Substitutions in a nanobody against a bacterial Nudix hydrolase domain

Target, a Nudix hydrolase domain-containing protein: MVPISIKGIVFEDHKVWLRKNERKEWELPGGKLDIGEQPEEAVIRELREELGFDVSVIDIVQSHLYTINHPLTQESNVLVVSYLCNLIDKIGEFEVEGEAGKAEFNSFLISNISELNMPQFYKEGIIKAYNINQRLIKKLV

Starting nanobody: DVQLQESGGGLVQAGGSLRLSCAASGSFSSFYDMGWWRQAPGKEREFVARITRKGRIFLADSVKGRFTISIDSAENTLALQMNRLKPEDTAVYYCFAWKGREYWGQGTQVTVSS

Folding the sequences together gives this model.
């Protein structure tokens, strides 16, 4: 069975929040589905767990079968499903401890993501989500 | 449905310590995160601390370095150790658990006298 990873795309102004993984690649924050969990529930839970972000889901943006050929992880496939999310609130600041405290998170200007060590499909998904998000903001103004 | 019961509140002098506990009718390991919120008179309920099932800890800026959150698996209780208490920590403290929906306790009063 192909593993499924549920990812969230969260913008603050013109920046997107990313996570640096064990392969030293930037990726969208998120993780695996739990038993009995819908994908939208998973992305809300994962962003709360990883970043302390309370979010709502706007729309599905992308599904992509990603093949990992990194020396540390051997060849494998993962289905990545990405959702555009709205940042409602930040619930506390992450306190660094244990293995969870080693995760690196940062936000990057959309104009700068092309230079990141990040798989191309993520870059394409982020740009697509950004265009959707900007159209939604225009309707509110 | 899940029931949460706080204990350990009371009156304490500024600079003192207090330990709050929360018991659940079910296992805390079944929730995605658990924590504490507080409400002072005339104010909105505010976040204090939370711990995820993976052990990640989030704290409000106002309590960093003073409060510690933990889970006691043997007792199936969530704890909040509150040190160097200040009068502005005076509030009703609510136990909170989350698994797609929110579960709240009844609250326990903490009063810090100057």

The target site included an acidic helical stretch from E41 to L51, which also carried I44, R45 and R48, and a strand from E93 to E97 with its flanking loops. Numbering is sequential along each chain, with no antibody scheme applied. All structures here were modelled, and every statement about binding is a prediction from them, not a measurement.

The starting nanobody had no reliable pose, so its contacts could not be assigned. The first variant made F96→W in CDR3. It ranked lower and also lacked a reliable pose, leaving no contacts to explain the drop.

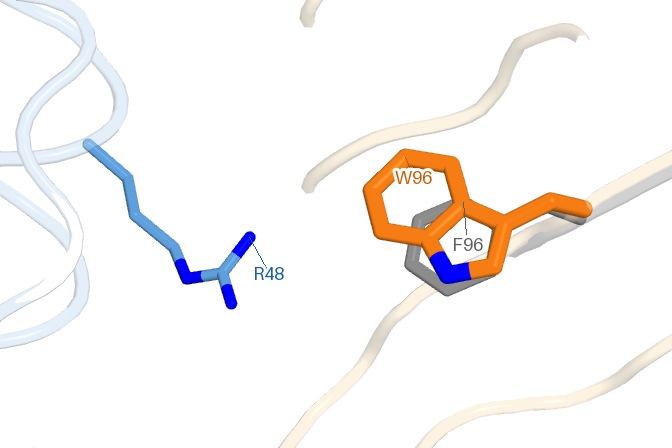
F96→W near target R48, with the old side chain gray, the new one orange and target residues blue. Dashes in these pictures mark polar contacts in a single prediction; the text goes by what most predictions agree on, which may be fewer bonds.

G55→V/R56→V/L59→H changed CDR2 of the same starting sequence. Computed binding went down. The placement stayed uncertain, and no single substitution could be blamed.

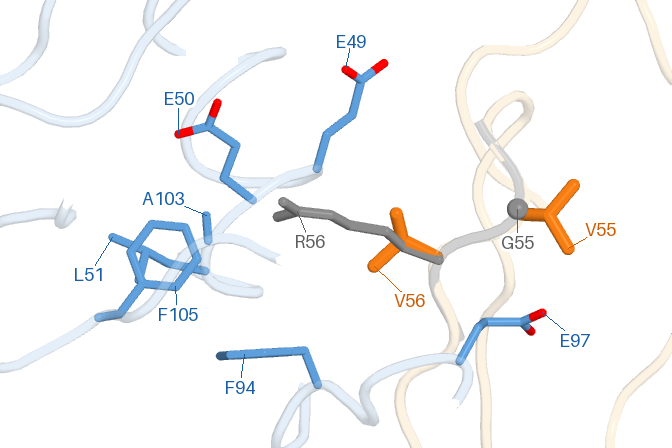
G55→V and R56→V with target E49, E50, L51 and F94.

F58→W/G100→L/R101→Q altered CDR2 and CDR3, again with no known contacts beforehand. This variant ranked higher and became the current lead. In the pose that emerged, W58 lay against target E50, L51, G52, G92 and E95, and L100 against target E41 and I44, while Q101 made no lasting contact. The larger nonpolar side chains may have anchored both loops, though their effects were not separated.

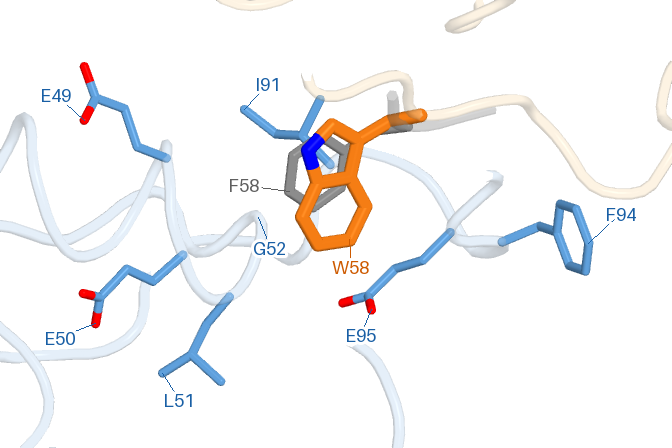
F58→W with target E50, L51, G52 and E95.

D33→Y/R56→Y replaced two charged residues. D33, in CDR1, had formed a salt bridge with target R48, while R56 had formed one with target E95 and hydrogen-bonded to the backbone of E50. The variant was predicted to bind far more weakly. No dependable pose remained, perhaps because tyrosine could preserve neither charge pair.

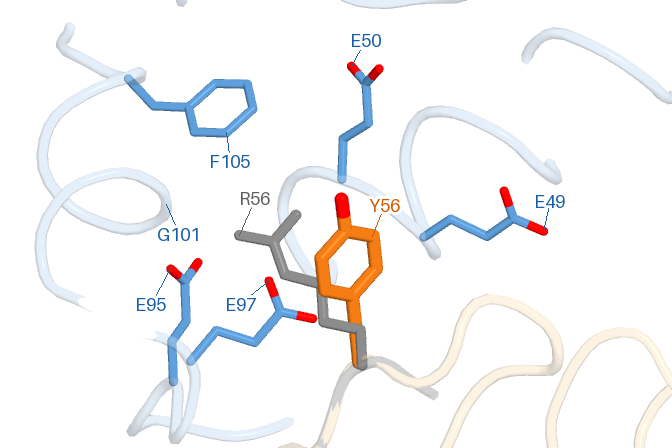
R56→Y, overlaid on the earlier design's pose, with target E49, E50 and E95.

Next came L59→Y/F96→Y. L59 had shared a backbone hydrogen bond with target F94 and rested on target V96, whereas the nanobody's F96 had only grazed target R48. The pair was predicted to be harmful, and the pose became uncertain. A ring at 59 may have fitted poorly beside the strand, but it was not tested alone.

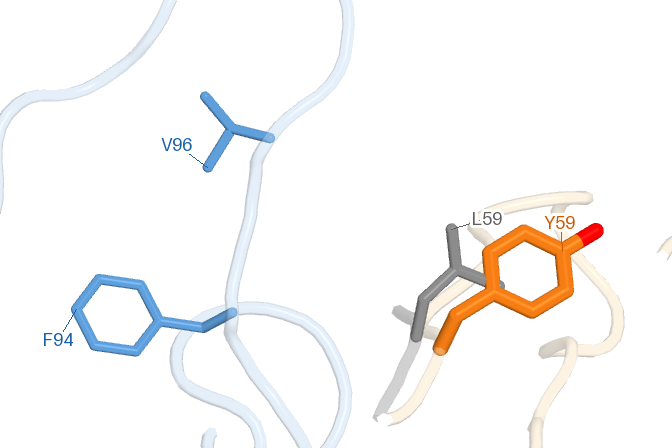
L59→Y with target F94 and V96.

R53→N/R56→L took two arginines from CDR2. R53 had bridged to target D34 and E49, despite lying near the like-charged R45, and R56 had held target E50 and E95. Computed binding fell sharply, with no settled pose. Removing both positive charges from an acidic surface was a plausible cause.

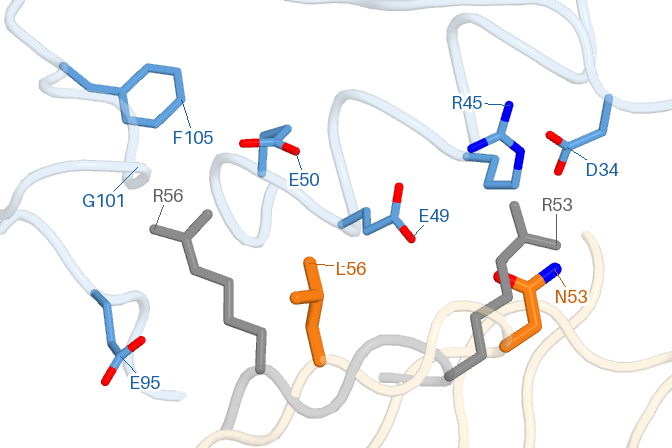
R53→N and R56→L with target D34, R45, E49, E50 and E95.

L59→I exchanged the leucine beside target F94 and V96 for its isomer. It was predicted to be harmless, with about the same rank, and was not kept. I59 made a backbone hydrogen bond with target E93 instead, suggesting that pairing with the strand could survive a modest change of shape.

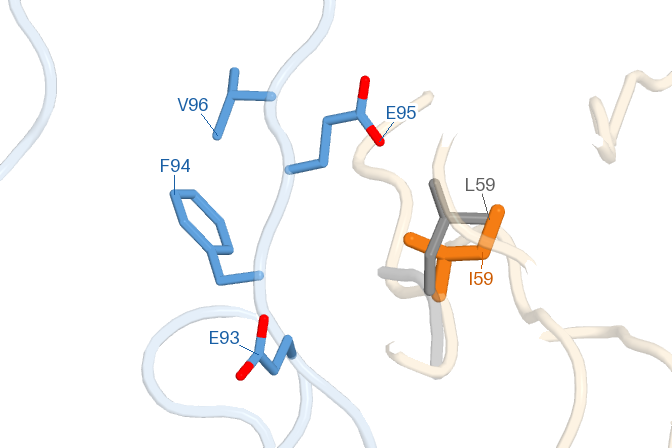
L59→I with target residues E93 to V96.

L59→Y/W98→R/L100→F reached both parts of the site. L59 had adjoined the target strand, while on the helix W98 had covered I44, R45 and R48 and L100 had touched E41 and I44. By the model, this variant was much less likely to bind. It could not be placed reliably. An arginine facing target R45 and R48 might have been repelled, although the other substitutions could also have contributed.

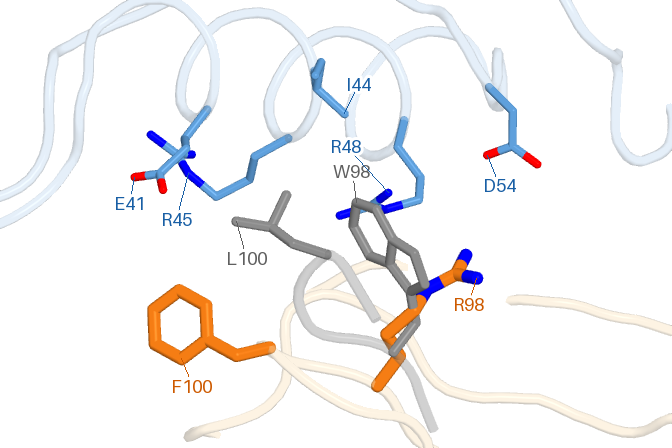
W98→R and L100→F with target E41, I44, R45 and R48.

D33→E lengthened the acidic side chain paired with target R48. Computed binding went up, and this became the current lead. E33 kept the salt bridge, while the nanobody's R50 gained packing on target I91 and its R53 lost the bridge to target E49. The extra methylene may have let the nanobody settle differently without giving up the charge pair.

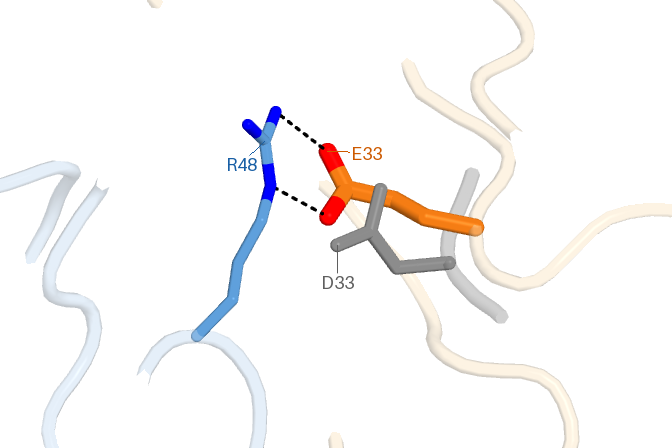
D33→E with target R48.

In the lead before R56→D/I57→S/W98→E, R56 had hydrogen-bonded to the backbone of target E49 and E50, I57 had brushed E95 and V96, and W98 had lain over I44 and R48. The variant ranked far lower and had no credible pose. It probably suffered from putting aspartate among the target's glutamates, from losing tryptophan's broad surface, or both.

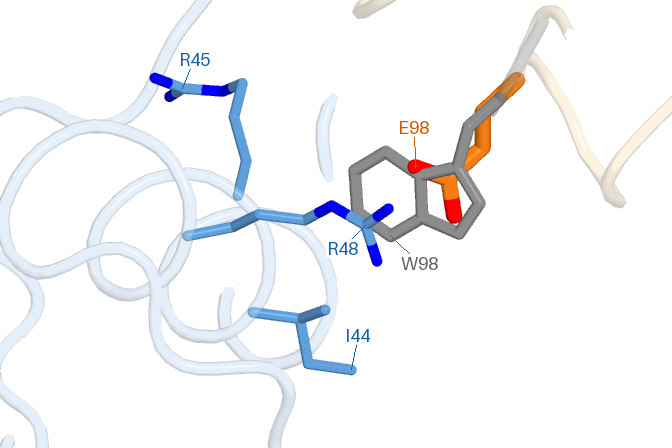
W98→E, overlaid on the earlier design's pose, with target I44, R45 and R48.

R56→H changed only the arginine bonded to the backbone of target E49 and E50. Predicted binding was weaker. H56 scarcely reached E49, and the nanobody's R50 lost its hydrogen bond to the backbone of target I91. The shorter, largely neutral histidine apparently offered little in place of arginine's bonds.

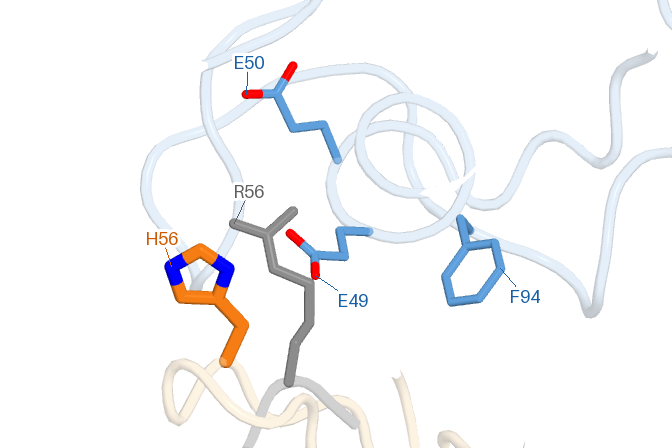
R56→H with target E49, E50 and F94.

I57→R replaced a residue in light contact with target E95 and V96. Computed binding was essentially unchanged, and the lead stayed as it was. R57 packed on target E95 and paired with its backbone, and the nanobody's E33 gained packing on target R48. Why these additions brought no gain was unclear.

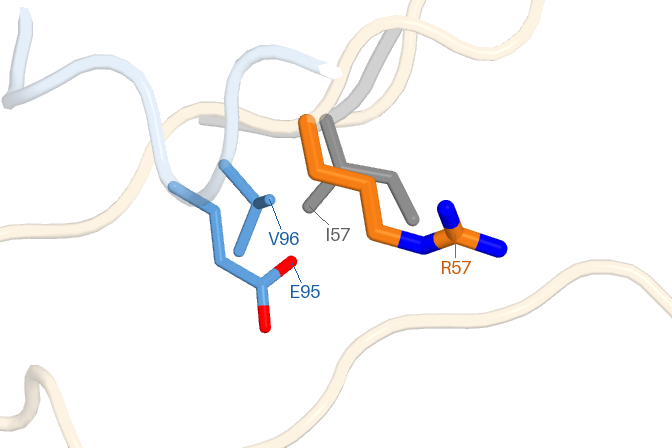
I57→R with target E95 and V96.

M34→V/R56→I combined a CDR1 residue that had no stable target contact with the arginine bonded to target E49 and E50. The pair was predicted to be helpful and became the current lead. V34 stayed off the target, while I56 nestled against target E49, E95, G98 and A100. The nanobody also gained packing of W37 on target I91, a backbone hydrogen bond from K54 to target E49, and backbone pairing of I57 with target V96. A compact, branched side chain may have let CDR2 sit closer to the strand, though an indirect effect of V34 remained possible.

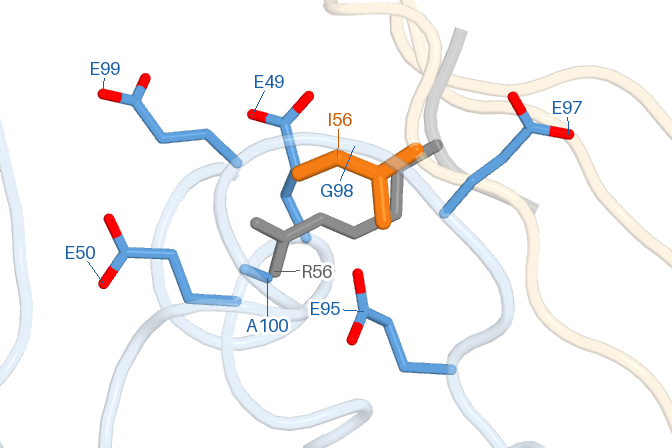
R56→I with target E49, E95, G98 and A100.

I56→H/L59→I/E102→D followed. I56 had made that new packing, L59 had paired with the backbone of target E93 and F94 and touched V96, and E102 in CDR3 had no steady partner. The variant ranked lower. H56 and I59 made only glancing contacts and D102 none that lasted. Although W58 gained packing on target E50, I57 lost its backbone bonds to target V96 and E97, suggesting looser strand pairing.

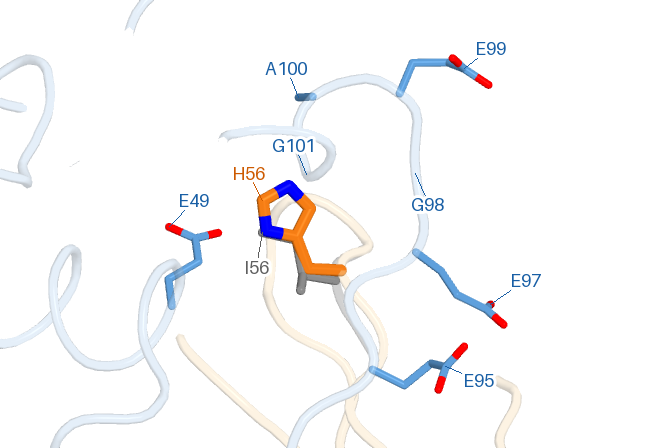
I56→H with target E49, E95, E97 and A100.

I56→H alone tested the position lying against target E49, E95, G98 and A100. The model made this variant less likely to bind. H56 packed on target F94 instead, I57 traded its backbone bond with target V96 for one with E95, and W37 left target I91. Histidine thus sufficed to lower the rank, possibly by displacing CDR2 along the strand.

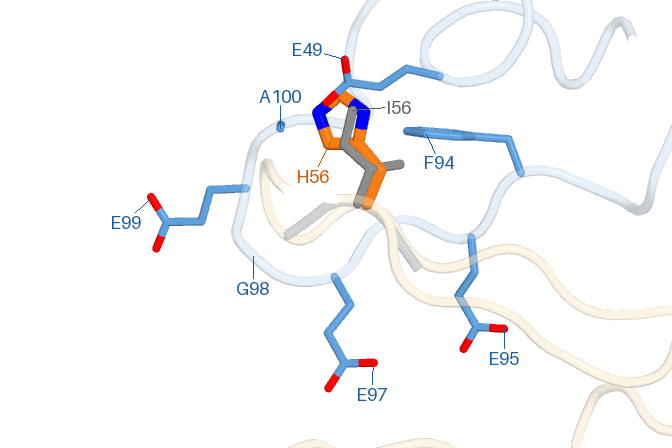
I56→H with target E49, F94, E95 and G98.

I56→H/L59→I altered that same packing residue and the leucine paired with target E93 and F94. Computed binding went down. H56 only skimmed target E49, and I59 target F94. Despite some gains elsewhere, K54 lost its backbone bond to target E49 and D61 its bond to target E93. Since histidine alone had been unfavorable, it was the likelier cause.

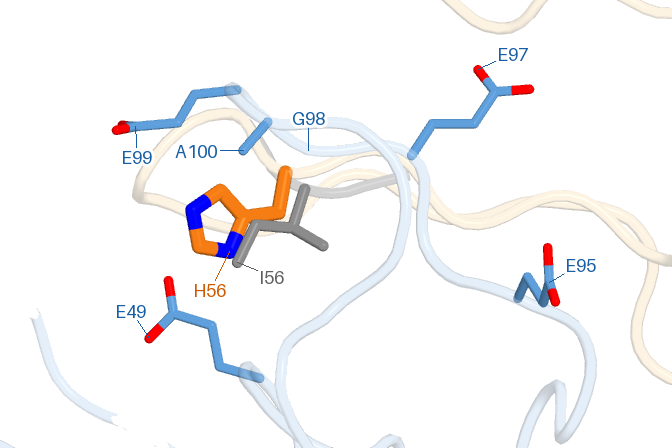
I56→H with target E49, E95, E97 and G98.

The best design overall carried D33→E/M34→V/R56→I/F58→W/G100→L/R101→Q. It ranked far higher than the start, with a moderately confident predicted interface.

Final nanobody: DVQLQESGGGLVQAGGSLRLSCAASGSFSSFYEVGWWRQAPGKEREFVARITRKGIIWLADSVKGRFTISIDSAENTLALQMNRLKPEDTAVYYCFAWKLQEYWGQGTQVTVSS

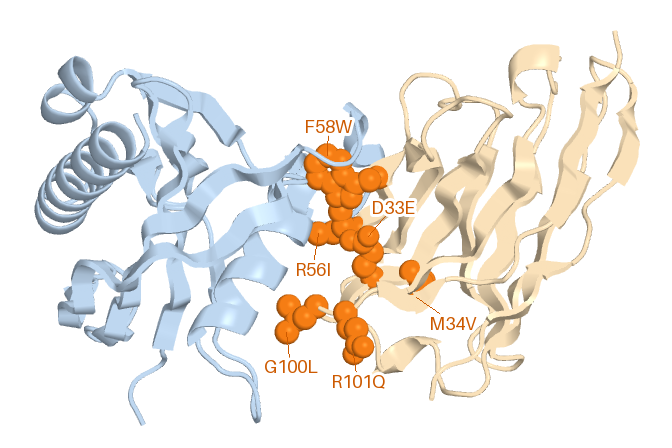
The final complex, with the target pale blue, the nanobody pale orange and side chains differing from the start as orange spheres.

The predictions favored a binder that held both helix and strand. On the helix, they favored an acidic residue at nanobody position 33 for target R48, with glutamate ahead of aspartate, and nonpolar W98 and L100 over target I44. Positive R53 and K54 met target D34, E46 and E49. Along the strand, the preferred CDR2 had compact I56, broad W58 against target L51, G52 and F94, and backbone pairing through I57 and L59. Framework W37 and F47 covered target I91.

The clearest thing to avoid was histidine at 56, which ranked below both arginine and isoleucine. The predictions also disfavored tyrosine at 59, a charge at 98 and the loss of the charges at 33 or 53, although those were seen only alongside other substitutions.